# Designing a nanobody against a helical face of YciF

The surface covered by this nanobody was a mostly helical face of protein YciF from Verrucomicrobiota, where a patch of nonpolar side chains lay among polar and charged ones. All structures and binding outcomes described here came from computation rather than experiment.

The target, possibly one domain of the protein, was: MKLDTLQKLYTEELRDLYNAENQLLKALPKMAKAASSEELKNAFEKHLEQTKGHVERLEQVFEELGETRRVRHAVL

The starting nanobody was: EVQLVESGGGLVQAGGSLRLSCAASGSISDANIIGWYRQAPGKQRVVVASILANGSLLYSNSVKGRFTISRDNAKNTVYLQMNSLKPEDTAVYYCWLMSPSTRDYWGQGTQVTVSS

Backbone model:
């Protein structure tokens, strides 16, 4: 398998994860409002904060991939 | 567009079990968020069980240890196994799904009645 093909598959997987995490950002507040107990509401809110952190890290990874591509072209 | 159809509801004595099924008209995957809500007479619709896109399972305290949410993506079906049923579990149960485009879909509901 070419290195270029592995990087494309990796990038596509990261985009799928990013889409899933953004779906959670929209769903978790709705589910927290529908929680019948404070414990369940807090569990959804805790997952929301974790999801925000995941999104921030994925955005950093996308920036690094963009910078890495630009640096590789500049050196060449 | 996804349509959801629940089945498996009915009348059961306290302590009994039921398994609810929710058939989806389209493909479902791990990218979907899936939940079961219920609405008791005179009460608001509340979430009782969910599978989040990251695989986390969340249950309301009132059903923990008794209910199990699951899915079979190959069959486009979501399940709720309900054990040790109580009269307080009497409600209309709704299947809910969120697509990756963040659109909600609801089933029609299936009645569960638990007699003492």
């Amino acid at each position: 398998m070419k290195l270029d093909t592995l990087q494309k598959l990796y990038t596509e997987e990261l985009r799928d994860l990013y889409n899933a995490e953004n779906q959670l950002l929209k769903a978790l507040p709705k589910m927290a409002k529908a929680a019948s107990s404070e414990e369940l509401k807090n569990a959804f809110e805790k997952h929301l904060e974790q999801t925000k952190g995941h999104v921030e890290r994925l955005e950093q990874v996308f920036e690094e991939l963009g910078e890495t591509r630009r640096v590789r072209h500049a050196v060449l | 567009e996804v349509q959801l159809v629940e089945s498996g509801g009915g009348l059961v004595q306290a302590g009994g079990s039921l398994r609810l099924s929710c058939a989806a008209s389209g493909s479902i995957s791990d990218a979907n968020i899936i939940g079961w809500y219920r609405q008791a007479p005179g009460k608001q619709r509340v979430v009782v069980a969910s599978i989040l896109a990251n695989g986390s399972l969340l249950y309301s305290n009132s059903v923990k240890g008794r209910f199990t949410i699951s899915r079979d993506n190959a069959k486009n079906t979501v399940y709720l196994q309900m054990n040790s049923l109580k009269p307080e579990d009497t409600a209309v149960y709704y299947c809910w799904l969120m697509s990756p485009s963040t659109r909600d879909y609801w089933g029609q509901g299936t009645q569960v009645t638990v007699s003492s």

Residues are numbered sequentially along each chain, not by an antibody scheme. In the starting model, the binder's CDR1 lay against target Gln23, Leu24 and Met31, and CDR2 covered the stretch from Leu24 to His47. CDR3 reached from Gln23 to Met31, while the framework met Ala34, Ser36, Glu39 and Phe44. Each step made one substitution in the working design, meaning the best design up to that point.

## The nonpolar patch and the Gln23 edge

Step 1 was L52W, in CDR2, and the predicted hold on the target tightened greatly. Leu52 had rested against target Leu24, Leu28, Met31 and His47. Trp52 kept both leucines and the histidine, and reached Phe44 in place of Met31. The broad indole ring probably covered this hydrophobic surface more fully. Nearby, binder Asp30 and Asn32 gained backbone hydrogen bonds to target Gln23, and Asn32 also met Ala20. Trp52 was carried forward.

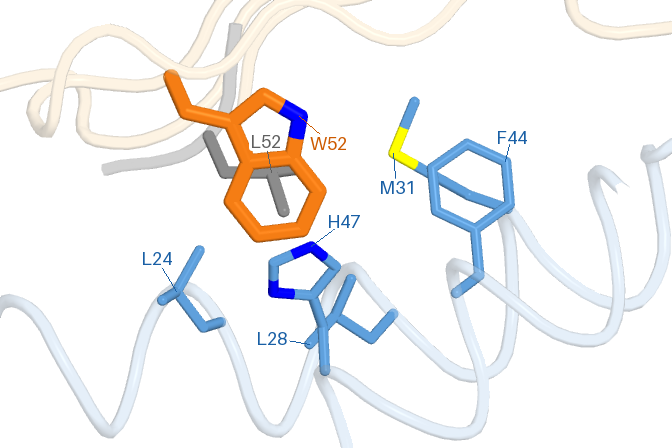
L52W beside target Leu24, Leu28, Met31, Phe44 and His47, with the old side chain gray, the new one orange and target residues blue. The close-ups each come from a single predicted structure, whose polar contacts are dashed; the text goes by what most predictions agree on, which may be fewer bonds.

Step 2, S99Y in CDR3, brought a steep decline in predicted affinity. Ser99 had only grazed target Gln23, and the tyrosine variant could not be placed reliably on the target. A large ring may have crowded the loop, but without a dependable model the cause remained uncertain.

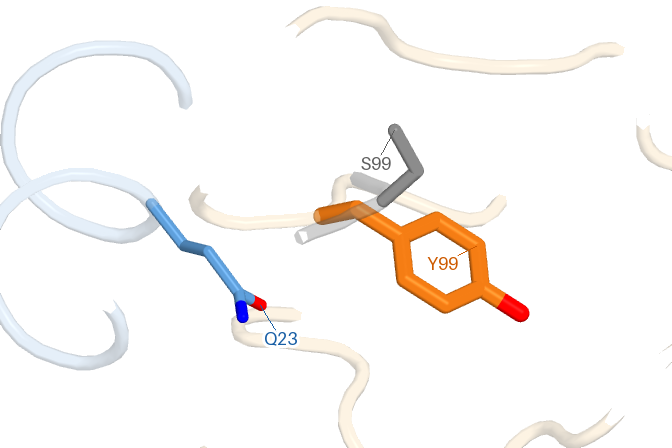
S99Y near target Gln23, overlaid on the earlier design's pose.

For step 3, S50W in CDR2, binding was expected to be far weaker than the working design's. Ser50 had lightly touched target Met31 and Phe44, and with tryptophan no convincing complex emerged. Although those neighbors were nonpolar, the gap beside them was probably too small for an indole.

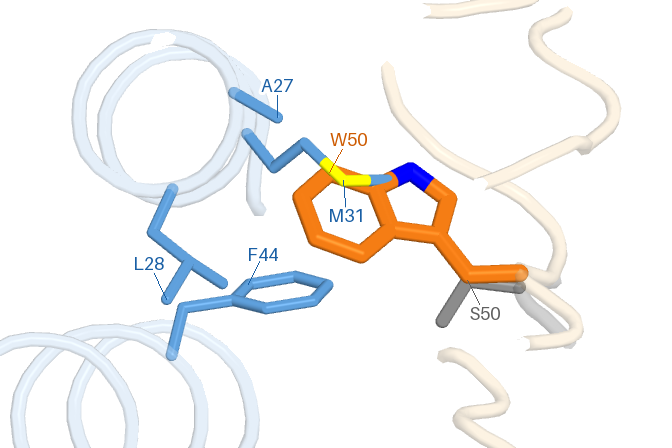
S50W near target Ala27, Leu28, Met31 and Phe44, overlaid on the earlier design's pose.

Step 4 placed tyrosine at the same site, S50Y, and the computed consequence was a heavy loss. The serine's faint contact with target Met31 and Phe44 again gave way to an uncertain pose. Two aromatic residues faring alike suggested a lack of room, so Ser50 stayed.

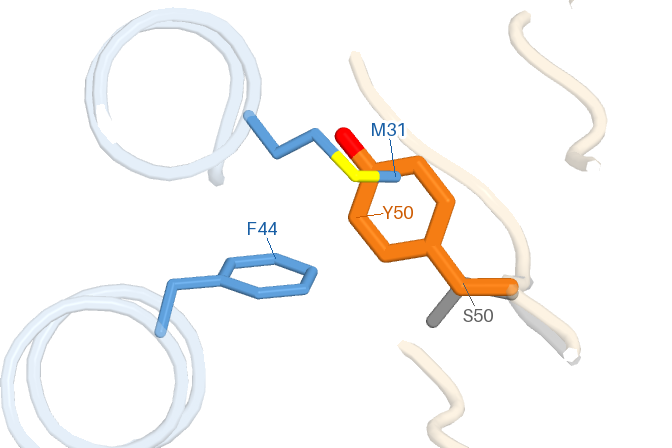
S50Y near target Met31 and Phe44, overlaid on the earlier design's pose.

Taken on its own, S56Y in step 5 appeared to favor binding in the model. Ser56, in CDR2, had made no lasting contact, whereas Tyr56 lay against target His47 and hydrogen-bonded to it. Framework Tyr37 also gained contact with target Met31. A longer side chain able to reach this edge of the site may have helped, and Tyr56 joined the working design.

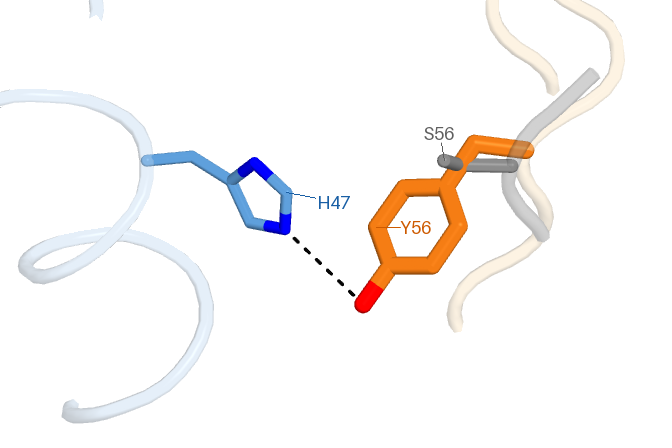
S56Y beside target His47.

Following I33T in step 6, the target was predicted to be bound better than before. Ile33, in CDR1, had leaned on target Leu24 and Met31. Thr33 instead sat against Ala27 and made both a backbone and a side-chain hydrogen bond with Gln23. Threonine keeps isoleucine's branched shape while adding a hydroxyl, which plausibly suited this border between polar and nonpolar surface.

The surroundings shifted too. Binder Asp30 and Asn32 lost the contacts gained in step 1, Ala31 made a backbone hydrogen bond to target Gln23, Ala53 met target Ala20, and Trp52 picked up target Met31. Thr33 was kept.

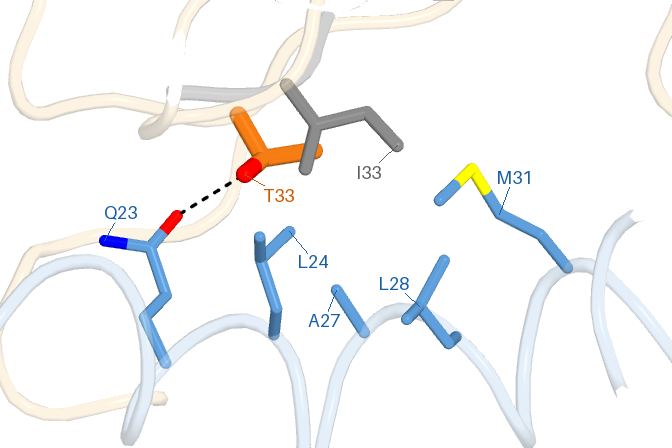
I33T among target Gln23, Leu24, Ala27, Leu28 and Met31.

## The polar rim, from Lys30 to Glu21 and His47

With D104P in step 7, the modelled hold loosened sharply. Asp104, in CDR3, had lain against target Lys30 and formed a salt bridge with it, and the proline variant had no trustworthy pose. Proline both removes the charge and restricts the backbone, so either effect could have been responsible.

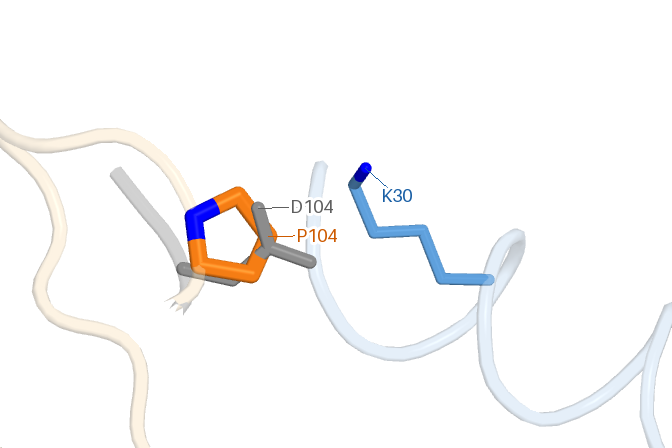
D104P near target Lys30, overlaid on the earlier design's pose.

Step 8, N54M in CDR2, produced a large drop in computed affinity. Asn54 had hydrogen-bonded to target Glu21 while resting on Leu24, and the methionine variant could not be docked with confidence. Methionine might suit a neighboring leucine, but its side chain offers a carboxylate no hydrogen-bond donor.

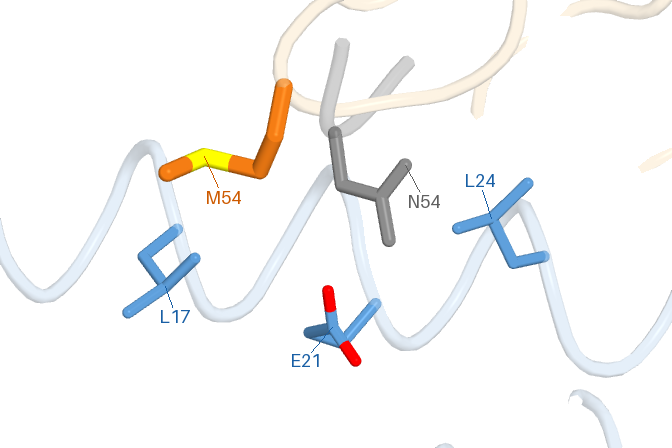
N54M near target Leu17, Glu21 and Leu24, overlaid on the earlier design's pose.

For step 9, T102G in CDR3, binding was expected to be on par with the working design's. Thr102 had contacted target Gln23 and Lys26, whereas glycine only brushed Lys26. Binder Ser101 gained a backbone hydrogen bond to that lysine, perhaps offsetting the lost packing. With no clear gain, Thr102 stayed.

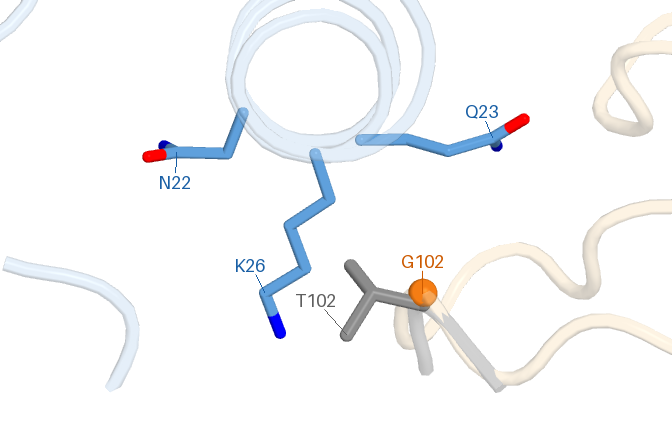
T102G near target Asn22, Gln23 and Lys26.

Step 10, Y56R, made no real difference to predicted complex formation. Tyr56 now lay against target His47 without its earlier hydrogen bond, and Arg56 lay there likewise. An aromatic ring therefore seemed unnecessary at this position, though tyrosine was retained.

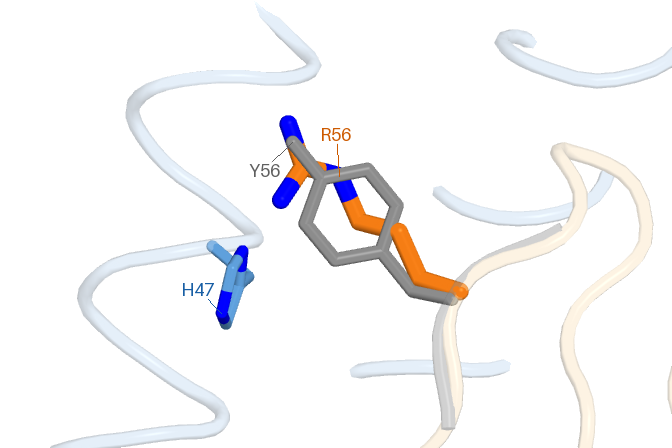
Y56R beside target His47.

N54G, in step 11, appeared to disfavor binding strongly in the model. Glycine removed the side chain that had bonded to target Glu21 and touched Leu24, and no reliable pose remained. Neither a longer nonpolar residue nor a minimal one had replaced Asn54, suggesting that its compact amide mattered.

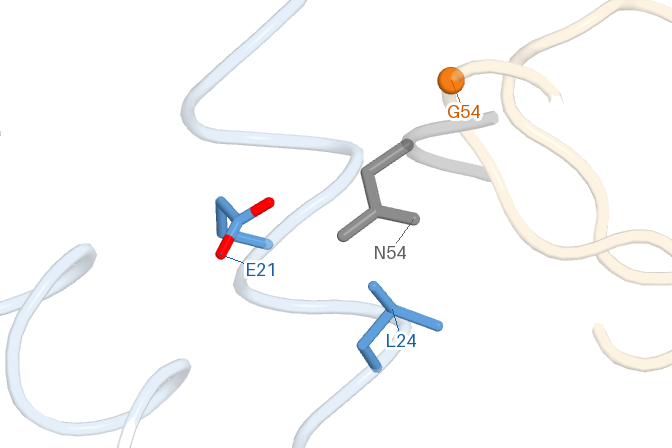
N54G near target Glu21 and Leu24, overlaid on the earlier design's pose.

## CDR1 and CDR2, between Gln23 and the Leu40–His47 helix

Following N32D in step 12, the target was predicted to be bound far worse. Asn32, in CDR1, had been only in glancing contact with target Gln23, yet the aspartate variant yielded no credible complex. The contacts did not explain this. A new negative charge, or a disturbed loop shape, might have been the cause.

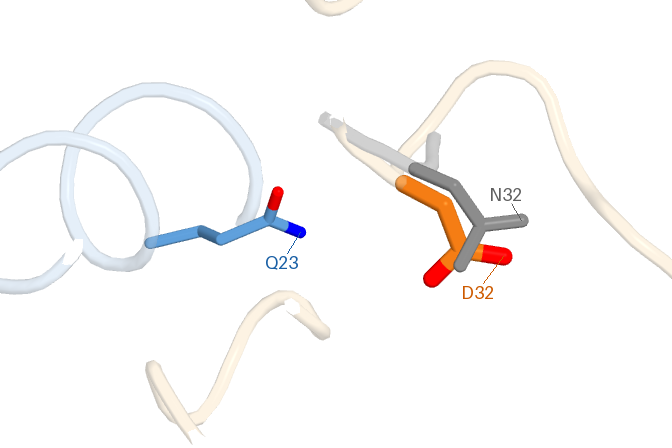
N32D near target Gln23, overlaid on the earlier design's pose.

With L58F in step 13, the predicted hold slackened greatly. Leu58, in CDR2, had nestled against target Leu40 and Phe44, while the phenylalanine variant's placement was uncertain. Both side chains are hydrophobic, so shape was the likelier issue, with a rigid ring fitting poorly where a branched chain had sat.

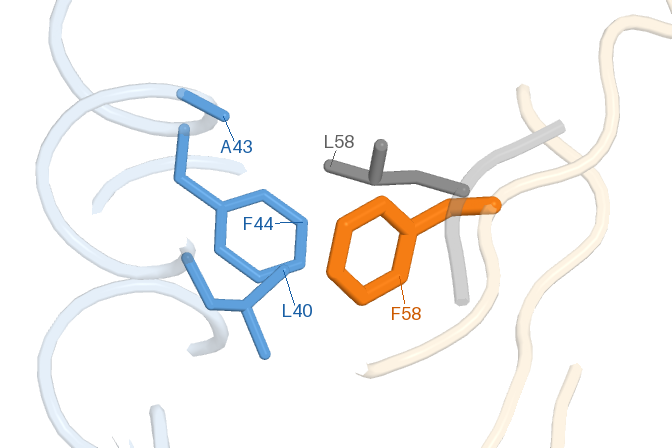
L58F near target Leu40, Ala43 and Phe44, overlaid on the earlier design's pose.

Step 14, Y59N in CDR2, brought no notable departure in computed affinity. Tyrosine and asparagine each made only marginal contact with target Leu40, suggesting that this side chain contributed little to the interface. Binder Tyr56 regained its hydrogen bond to target His47 without evident benefit, and Tyr59 stayed.

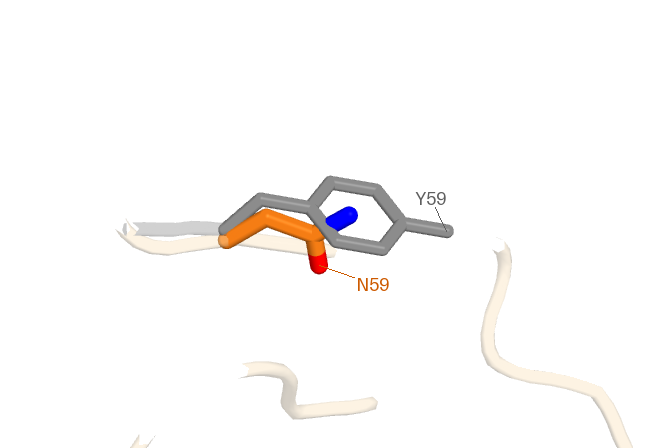
Y59N, with no target residue close enough to be drawn.

For step 15, T33S, binding was expected to be much weaker than the working design's. Thr33 had bonded to target Gln23 and rested on Ala27, and the serine variant had no dependable pose. Serine keeps the hydroxyl but lacks the methyl group, which may have supplied packing or oriented the hydroxyl. Together with step 6, this suggested that the site favored polarity and branching combined.

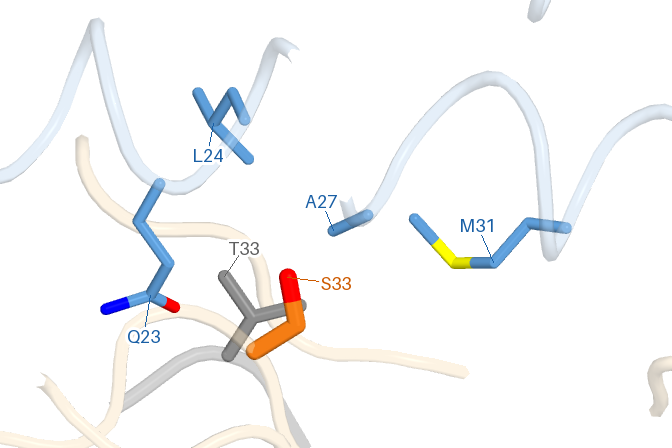
T33S near target Gln23, Leu24, Ala27 and Met31, overlaid on the earlier design's pose.

Step 16, Y56Q, left predicted complex formation essentially unchanged. Where Tyr56 had lain against target His47, Gln56 hydrogen-bonded to it. One kind of contact apparently served as well as the other, and the substitution was not adopted.

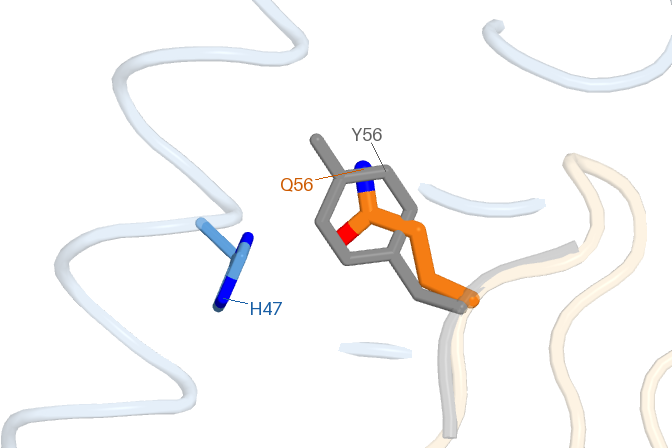
Y56Q beside target His47.

Y56N, in step 17, appeared neutral for modelled binding. Asn56 scarcely reached target His47, on which tyrosine had rested, and Tyr56 remained in the working design. Since so slight a contact sufficed, interaction with His47 could not fully explain the earlier gain over serine.

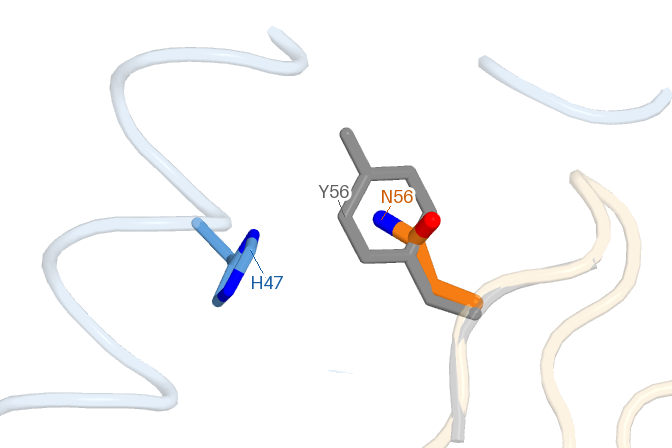
Y56N beside target His47.

## The whole interface

The best design carried L52W, S56Y and I33T. It was predicted to bind far better than the starting nanobody, with a confidently modelled interface.

Its sequence was: EVQLVESGGGLVQAGGSLRLSCAASGSISDANTIGWYRQAPGKQRVVVASIWANGYLLYSNSVKGRFTISRDNAKNTVYLQMNSLKPEDTAVYYCWLMSPSTRDYWGQGTQVTVSS

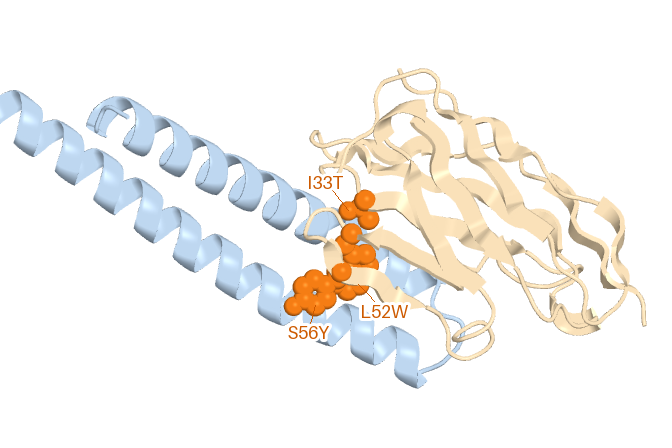
The final complex, with the target pale blue, the binder pale orange and side chains that differ from the start shown as orange spheres.

The predictions favored a large aromatic residue at binder position 52, spanning target Leu24, Leu28, Met31, Phe44 and His47. Beside it they favored a small residue at 50 and leucine at 58, against target Leu40 and Phe44. Among the polar contacts, they preferred threonine at 33 for target Gln23 and Ala27, asparagine at 54 for Glu21, and aspartate at 104 for Lys30.

Binder Trp96 and Met98 covered the area around target Ala27. Framework Tyr37, Val46 and Val47 met the Ala34–Ser36 turn, and Asn61 bonded to target Glu39. None of these binder residues was varied, so their importance remained untested.

Binder position 56 did about equally well with tyrosine, arginine, glutamine or asparagine, and positions 59 and 102 each tolerated the smaller residue tried. The predictions argued against aromatic bulk at 50, 58 and 99, aspartate at 32, serine at 33, methionine or glycine at 54, and proline at 104. A position that only grazed this target was not necessarily free to change.